Designing a minibinder against a Lactobacillaceae tautomerase

The target is a tautomerase enzyme from Lactobacillaceae: MPLMKIDMVKGQYSPDEIKNLMQVSFDVAKETLSLPDRDRFQIVTQHEDYELCLQDVGLGYDRTKKALFFTVLSTPRPMPAKKAFTKQLVAALSEKAGVRPEDVIITFATNHAEDWSFGMGRNHFINGDL

The starting binder is: GLMEAFLRFAAKNPLDAEEEAYNRQFAEDYAAEQEAYIEEVRRRGMSEAQFRHKERKIRRNFLEYLEDEMQEFLRRRRANQ

In silico complex, binder last:
């Protein structure tokens, strides 16, 4: 069920690079969040330079224009799973997509099973469909 | 599992009574959470092979988390002494 939203600055990644980022991040999510088959929901949004501001929270990180902001909307996940996702996503993006660790920002947004409908106007987790 | 990891950690790192109680309780809490989460994942409707693969990953991730947190707790406590 997780929805992964990826926000970035327009023009910093080619379409093929974006497809790779989506695949790499989905593979990490599938492993660390224990996703079943056919459970992939990703939205990439490309912003004008002036529409995206990603500072460093005082940590001293030097972000580039290639910074990526990941929002993972999910039902509750245990901290070990979220920590594994965070660690493995940064490692995988560095190894497979050349993304600097300082350019990866991650947040989880939590909702509940009753908040999901995958079509037909049904609440699939509530009605026993899933 | 996680309690065995705590016992190995305690054998390698002399702990005072407060440190031992904290880390033991932490291991017990996460052992319970791990089993609950594994059961939840079993209900997601996957093959036995897929489930066993995910179960191994879950157990590994919980183990790594516990080990990291026990070391960090000890480091922080002793840095303040």
């Amino acid at each position: 069920m997780p929805l992964m939203k990826i926000d970035m600055v327009k023009g910093q990644y080619s379409p093929d690079e974006i497809k790779n980022l989506m695949q790499v991040s989905f593979d990490v999510a599938k492993e660390t969040l224990s996703l079943p088959d056919r459970d992939r929901f990703q939205i990439v949004t490309q912003h004008e330079d002036y529409e995206l501001c990603l500072q460093d929270v005082g940590l001293g990180y030097d972000r580039t224009k290639k910074a990526l902001f990941f929002t993972v909307l999910s039902t509750p996940r245990p901290m070990p799973a979220k920590k594994a996702f965070t660690k493995q996503l940064v490692a995988a993006l560095s190894e497979k997509a050349g993304v600097r660790p300082e350019d990866v920002i991650i947040t989880f947004a939590t909702n509940h099973a009753e908040d999901w409908s995958f079509g037909m106007g049904r609440n699939h987790f509530i009605n026993g469909d899933l | 599992g996680l309690m065995e990891a705590f016992l190995r950690f305690a054998a390698k790192n002399p702990l005072d009574a407060e440190e031992e109680a904290y880390n033991r309780q932490f291991a017990e809490d996460y052992a319970a959470e791990q089993e609950a989460y594994i059961e939840e994942v079993r209900r997601r409707g996957m093959s036995e092979a897929q489930f066993r693969h995910k179960e191994r990953k879950i157990r590994r991730n919980f183990l790594e988390y516990l080990e990291d947190e026990m070391q960090e707790f000890l480091r922080r406590r002793r840095a303040n002494q």

Every structure and binding outcome that follows is computed, and none has been measured.

The starting binder is our first incumbent, the design to beat. Its Q50, on the third helix, hydrogen bonds to the target's D37. With Q to F at position 50, is binding tightened or loosened? Loosened, the prediction says, and the variant has no reliable placement on the target. Phenylalanine cannot make that hydrogen bond, which is the likely cost.

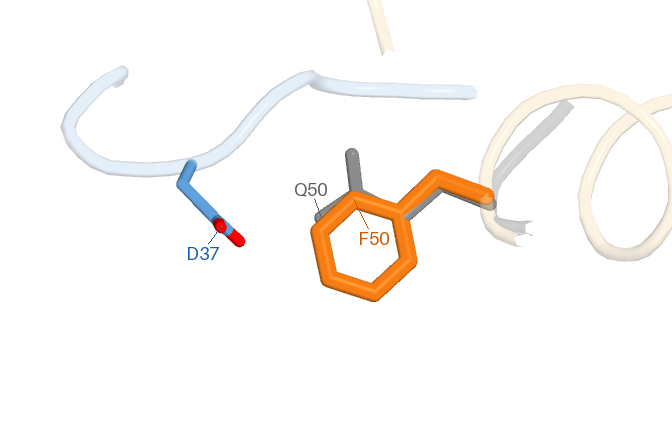
Q to F at position 50 beside target D37, with the old side chain gray, the new one orange and the target's residues blue. In every panel, a dashed line is a polar contact in that particular model; the discussion ignores those that don't recur across predictions.

Farther along that helix, E69 forms a salt bridge with the target's K83. What does E to S at position 69 do to affinity? It lowers predicted affinity sharply, leaving the bound arrangement uncertain. Serine is short and neutral, so the charge pairing is presumably lost.

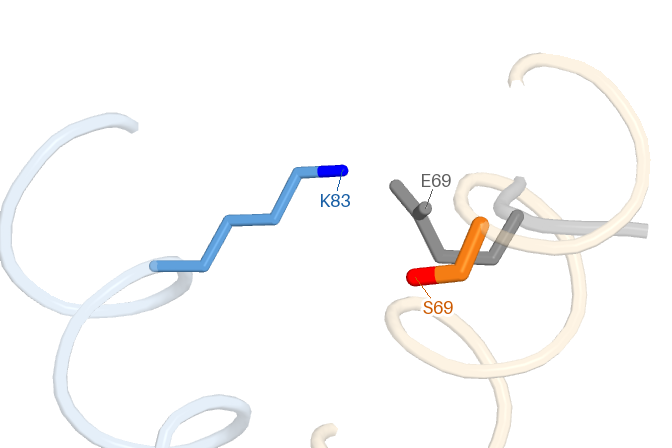
E to S at position 69, with target K83.

On the binder's second helix, Y37 hydrogen bonds to target R77 and rests against target P78. How does Y to F at position 37 alter recognition of the target? Predicted recognition worsens, and no trustworthy complex emerges. Only the hydroxyl is removed, which suggests that its hydrogen bonding matters.

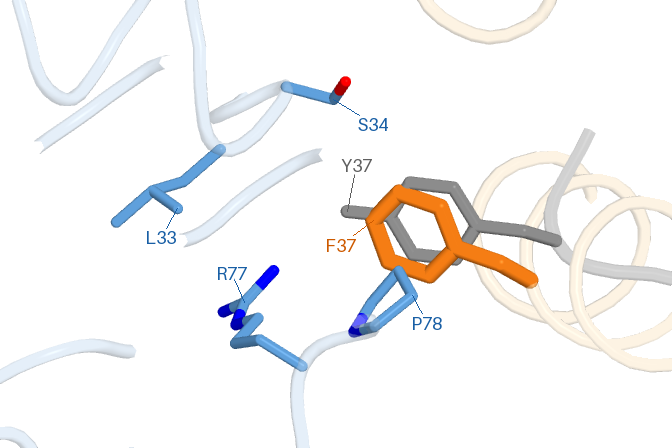
Y to F at position 37, among target L33, S34, R77 and P78.

A turn away, the binder's E33 also lies against target P78. How is the thermodynamic favourability of binding affected by E to D at position 33? It is computed to fall steeply, with no dependable contacts to inspect. The charge is unchanged, so aspartate's shorter reach is the probable cause.

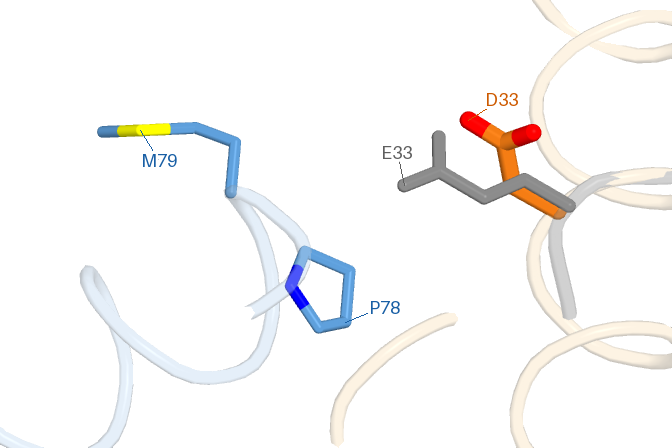
E to D at position 33, overlaid on the incumbent's pose, with target P78 and M79.

F62, on the binder's third helix, sits against the target's P78 and P80. Does F to V at position 62 tighten or loosen binding? It loosens it greatly, by the look of the model, which cannot place the binder with confidence. Valine is probably too small to cover two prolines as an aromatic ring can.

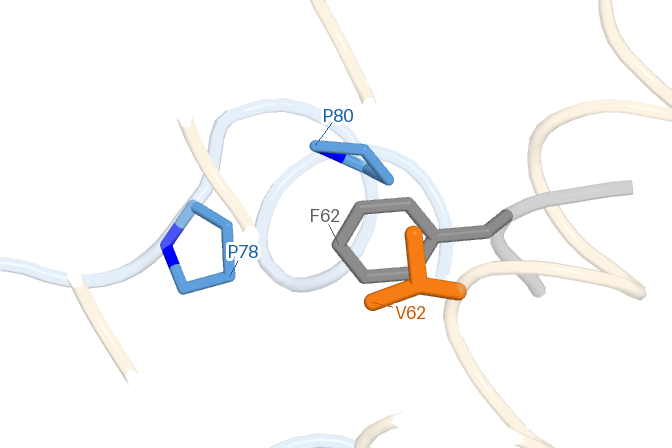
F to V at position 62, with target P78 and P80.

Return to the binder's Q50 and its hydrogen bond to target D37. What does Q to H at position 50 do to affinity? It lowers it in the prediction, and where the binder sits is uncertain. Histidine can hydrogen bond, but both rings tried here fare worse, so glutamine's flexible reach may be what suits D37.

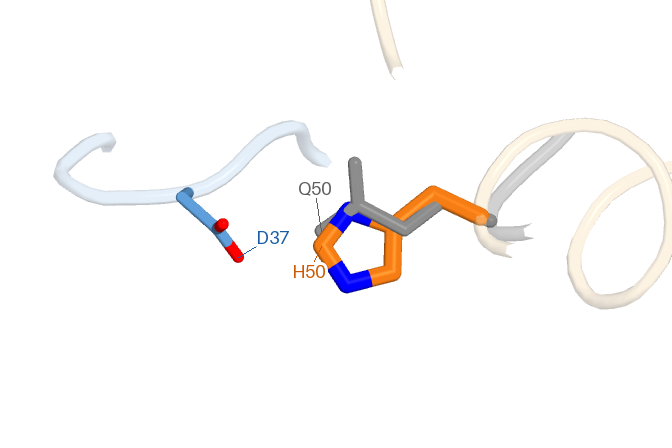
Q to H at position 50, with target D37.

M46, in the loop between the binder's second and third helices, leans on target P36. How does M to V at position 46 alter recognition? Predicted recognition is about the same, and the incumbent stays. Valine only grazes P36, while elsewhere the binder's D68 gains a salt bridge to target K83. Either the loop contact counts for little or the two changes offset each other.

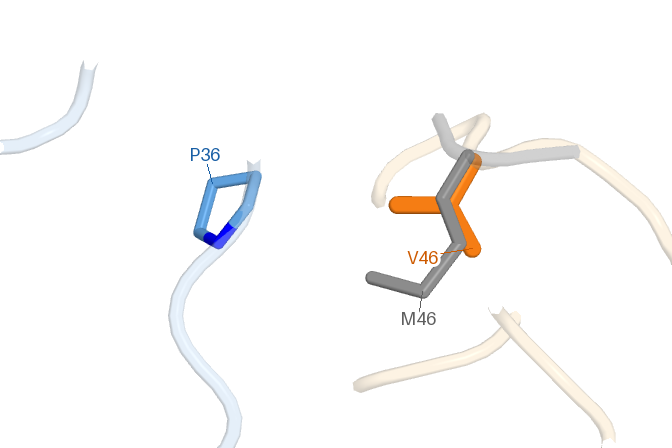
M to V at position 46, with target P36.

I58, on the binder's third helix, just brushes target S34. What happens to the favourability of binding with I to S at position 58? The computed favourability drops a long way, and no clear binding mode remains. So faint a contact does not explain this; perhaps isoleucine supports the packing of the binder's own helices.

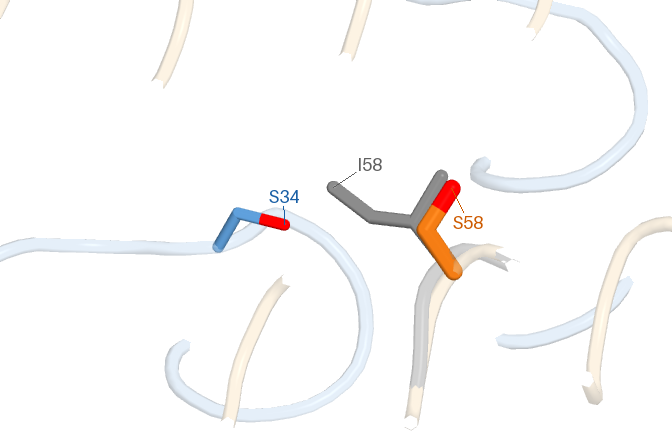
I to S at position 58, overlaid on the incumbent's pose, with target S34.

N61, on the same helix, touches A84 in a target helix. With N to L at position 61, is binding tightened or loosened? Seemingly neither, as modelled, so asparagine stays. Leucine reaches target T32 as well as A84. Nearby, the binder's K57 settles against target E31, while the binder's H53 loses its hydrogen bond to that glutamate. The gains and the loss may cancel.

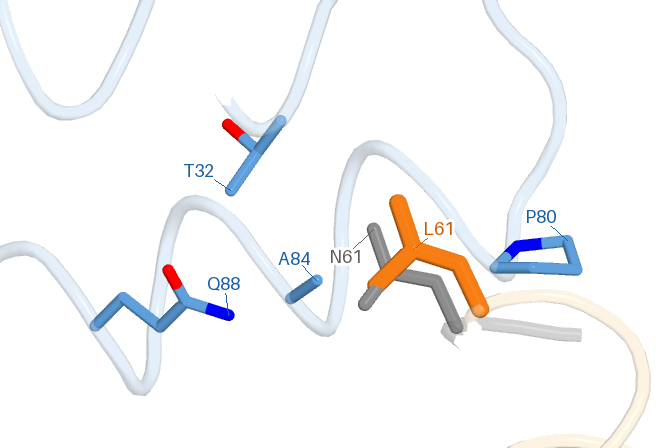
N to L at position 61, among target T32, P80, A84 and Q88.

Consider again the salt bridge from the binder's E69 to target K83. What does E to D at position 69 do to affinity? It lowers predicted affinity severely, and the complex is no longer well defined. Keeping the negative charge is apparently not enough. With serine and aspartate both faring so poorly, this position seems to need glutamate's length to bring that charge to the lysine.

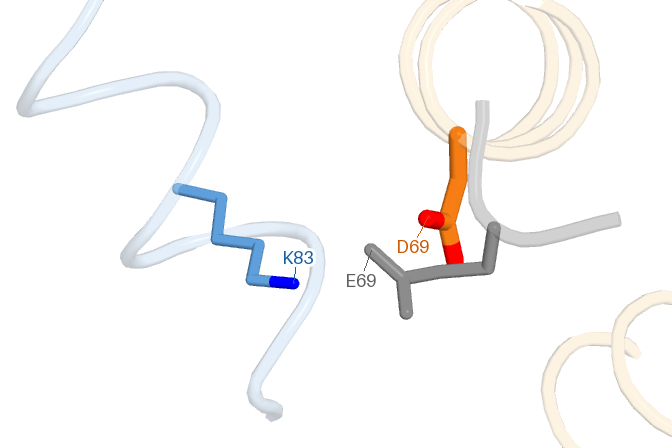
E to D at position 69, with target K83.

The binder's R44, on the second helix, lies close to the target's R77. How does R to M at position 44 alter recognition? Predicted recognition improves greatly, and this variant becomes the incumbent. Methionine nestles against target P36. The mutation plausibly both removes repulsion between two positive charges and adds a nonpolar contact, though this step cannot separate the effects.

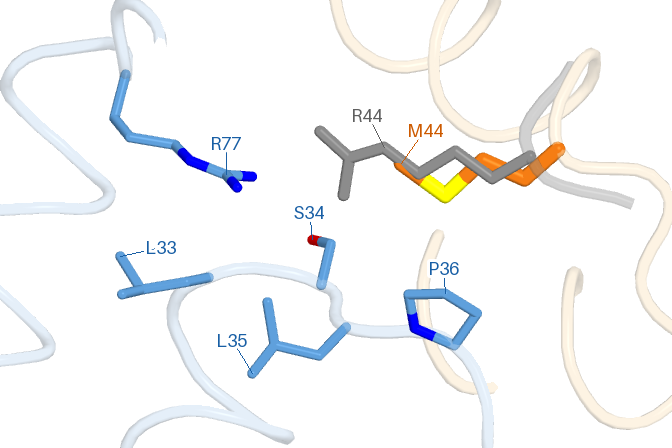
R to M at position 44, among target L33, S34, L35, P36 and R77.

With M44 in place, the binder's I58 still makes only glancing contact with target S34. How is the favourability of binding affected by I to L at position 58? It goes far down in the prediction. Leucine skims S34 much as isoleucine does, so the contacts again offer no explanation. Since both a small polar residue and an equally large nonpolar one do badly, isoleucine's particular branched shape may be what matters.

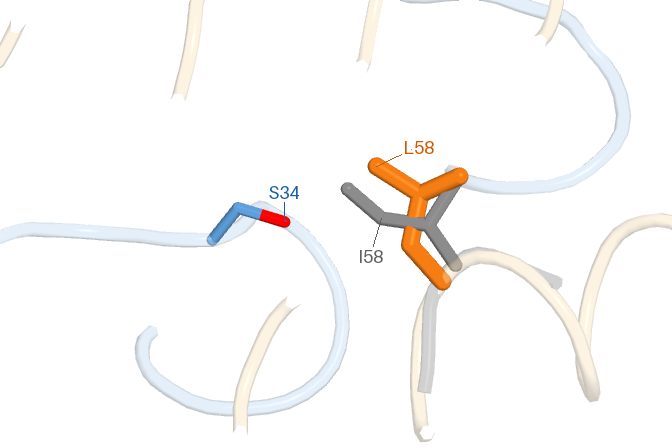
I to L at position 58, with target S34.

Y65, on the binder's third helix, lies across target M79, P80 and K83. Does Y to P at position 65 tighten or loosen binding? The model has it loosened. Proline keeps P80 and K83 but loses M79. Elsewhere, the binder's Y37 meets target S34, its N61 hydrogen bonds to target Q88, and its E64 touches target K87. Proline tends to distort a helix, so these added contacts may reflect a shifted, less comfortable fit.

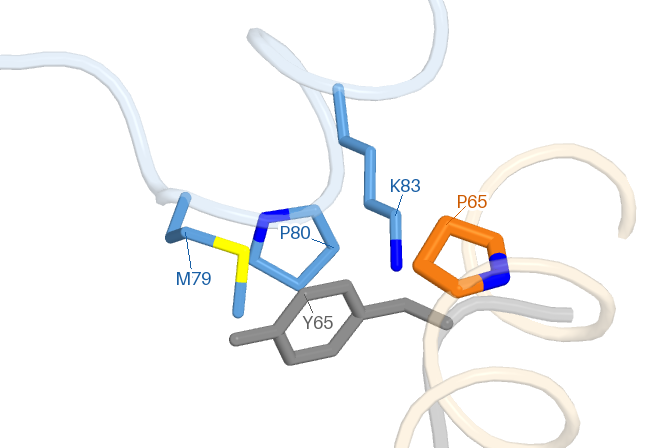
Y to P at position 65, with target M79, P80 and K83.

The binder's K57, also on the third helix, forms a salt bridge with E31 in a target helix. What does K to N at position 57 do to affinity? It raises predicted affinity, and N57 joins M44 in the incumbent. Asparagine holds the same glutamate through a hydrogen bond. An exposed salt bridge often yields little net energy, and a shorter side chain has less freedom to lose on binding, which may account for the gain.

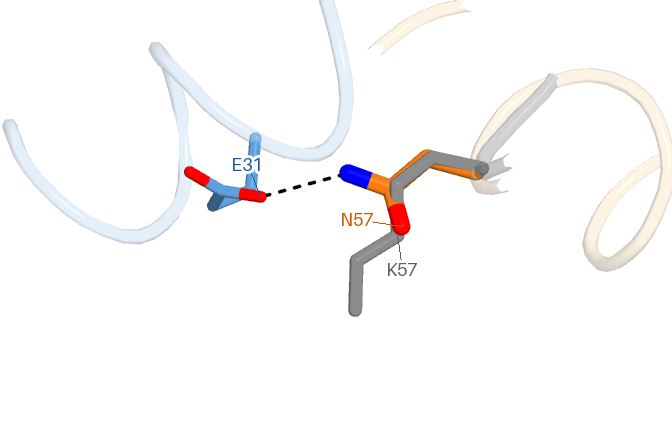
K to N at position 57, with target E31.

In this incumbent, the binder's E33 still rests on target P78. How does E to D at position 33 alter recognition now? Predicted recognition worsens, though less drastically than in the starting binder. Aspartate makes no lasting contact with the target, which supports the idea that glutamate's extra methylene is needed to reach the proline.

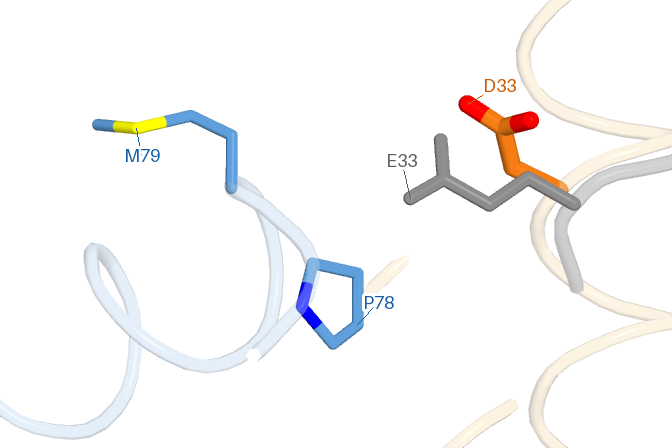
E to D at position 33, with target P78 and M79.

K54, on the binder's third helix, presses against target S34 and hydrogen bonds to the backbone of target K30 and L35. How is the favourability of binding affected by K to H at position 54? It is computed to go up, and the mutation is carried forward. Histidine keeps the S34 contact and the bond to L35, but not the bond to K30. The contacts alone do not explain the gain; a compact, stiffer ring may suit this target loop better than a long, charged chain.

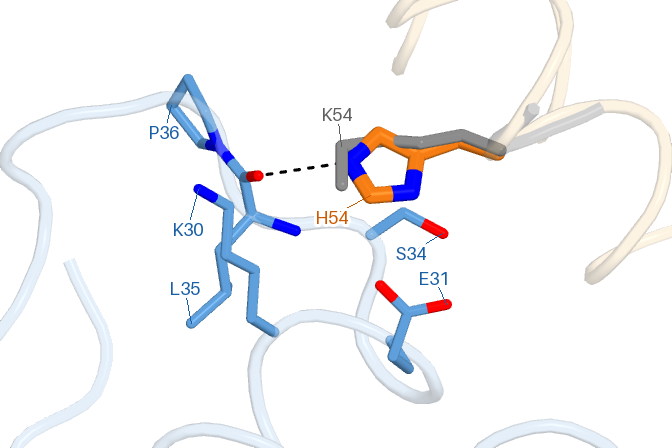
K to H at position 54, among target K30, E31, S34, L35 and P36.

Y30, on the binder's second helix, leans on target P80. With Y to L at position 30, is binding tightened or loosened? Tightened, by the look of the prediction, and L30 enters the incumbent. Leucine also sits against P80, while a salt bridge that the previous incumbent makes from its D68 to target K83 disappears. The smaller nonpolar side chain may fit the proline more neatly, though the contacts do not settle the reason.

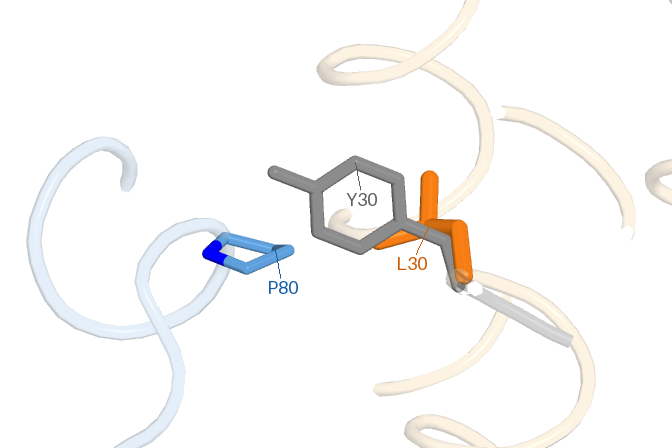
Y to L at position 30, with target P80.

The binder's Y65 continues to cover target M79, P80 and K83. What does Y to A at position 65 do to affinity? It leaves predicted affinity about unchanged, so tyrosine stays. Alanine still touches M79 and P80, and target K83 trades its salt bridge with the binder's E69 for one with D68. The aromatic ring thus seems dispensable, which suggests that proline's trouble here lies in its effect on the helix more than in its size.

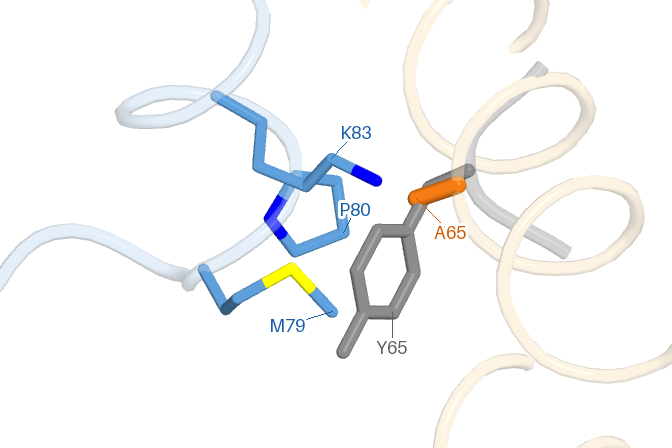
Y to A at position 65, with target M79, P80 and K83.

The best design overall carries Y to L at position 30, R to M at position 44, K to H at position 54 and K to N at position 57. It is predicted to bind far better than the starting binder, and its interface is modelled with confidence.

Its sequence is: GLMEAFLRFAAKNPLDAEEEAYNRQFAEDLAAEQEAYIEEVRRMGMSEAQFRHHERNIRRNFLEYLEDEMQEFLRRRRANQ

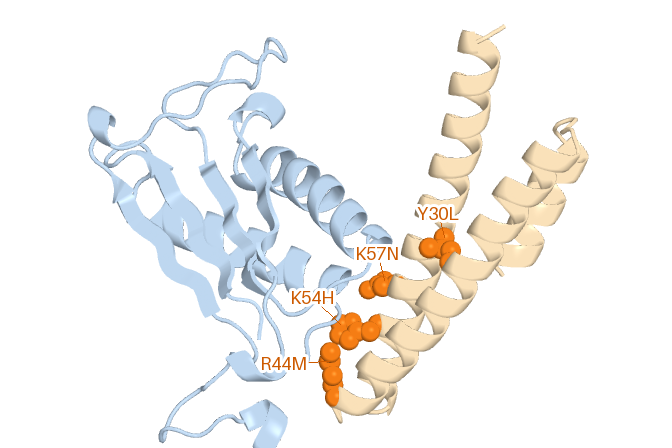
The whole final complex, with the target pale blue, the binder pale orange and the side chains that differ from the start as orange spheres.

So what does this target want from a binder? The predictions favour two helices that bring nonpolar surface to its prolines. The binder's L30 meets target P80, its E33 and Y37 meet P78, and the large ring of its F62 spans both. At binder position 44, near target P36 and R77, they favour neutral methionine over positive arginine.

Around that packing, the predictions favour polar side chains of suitable reach: a tyrosine hydroxyl at binder position 37 for target R77, glutamine at 50 for target D37, histidine at 54 for the backbone of target L35, asparagine at 57 for target E31, and glutamate at 69 for target K83. They also favour keeping isoleucine at 58, little as it touches the target. There appears to be more latitude at binder positions 46, 61 and 65, which accept valine, leucine and alanine respectively. What the predictions argue against in the binder is shortening the glutamates at 33 and 69, removing the hydroxyl at 37, putting a ring at 50, shrinking the side chain at 62, or placing proline in the helix at 65.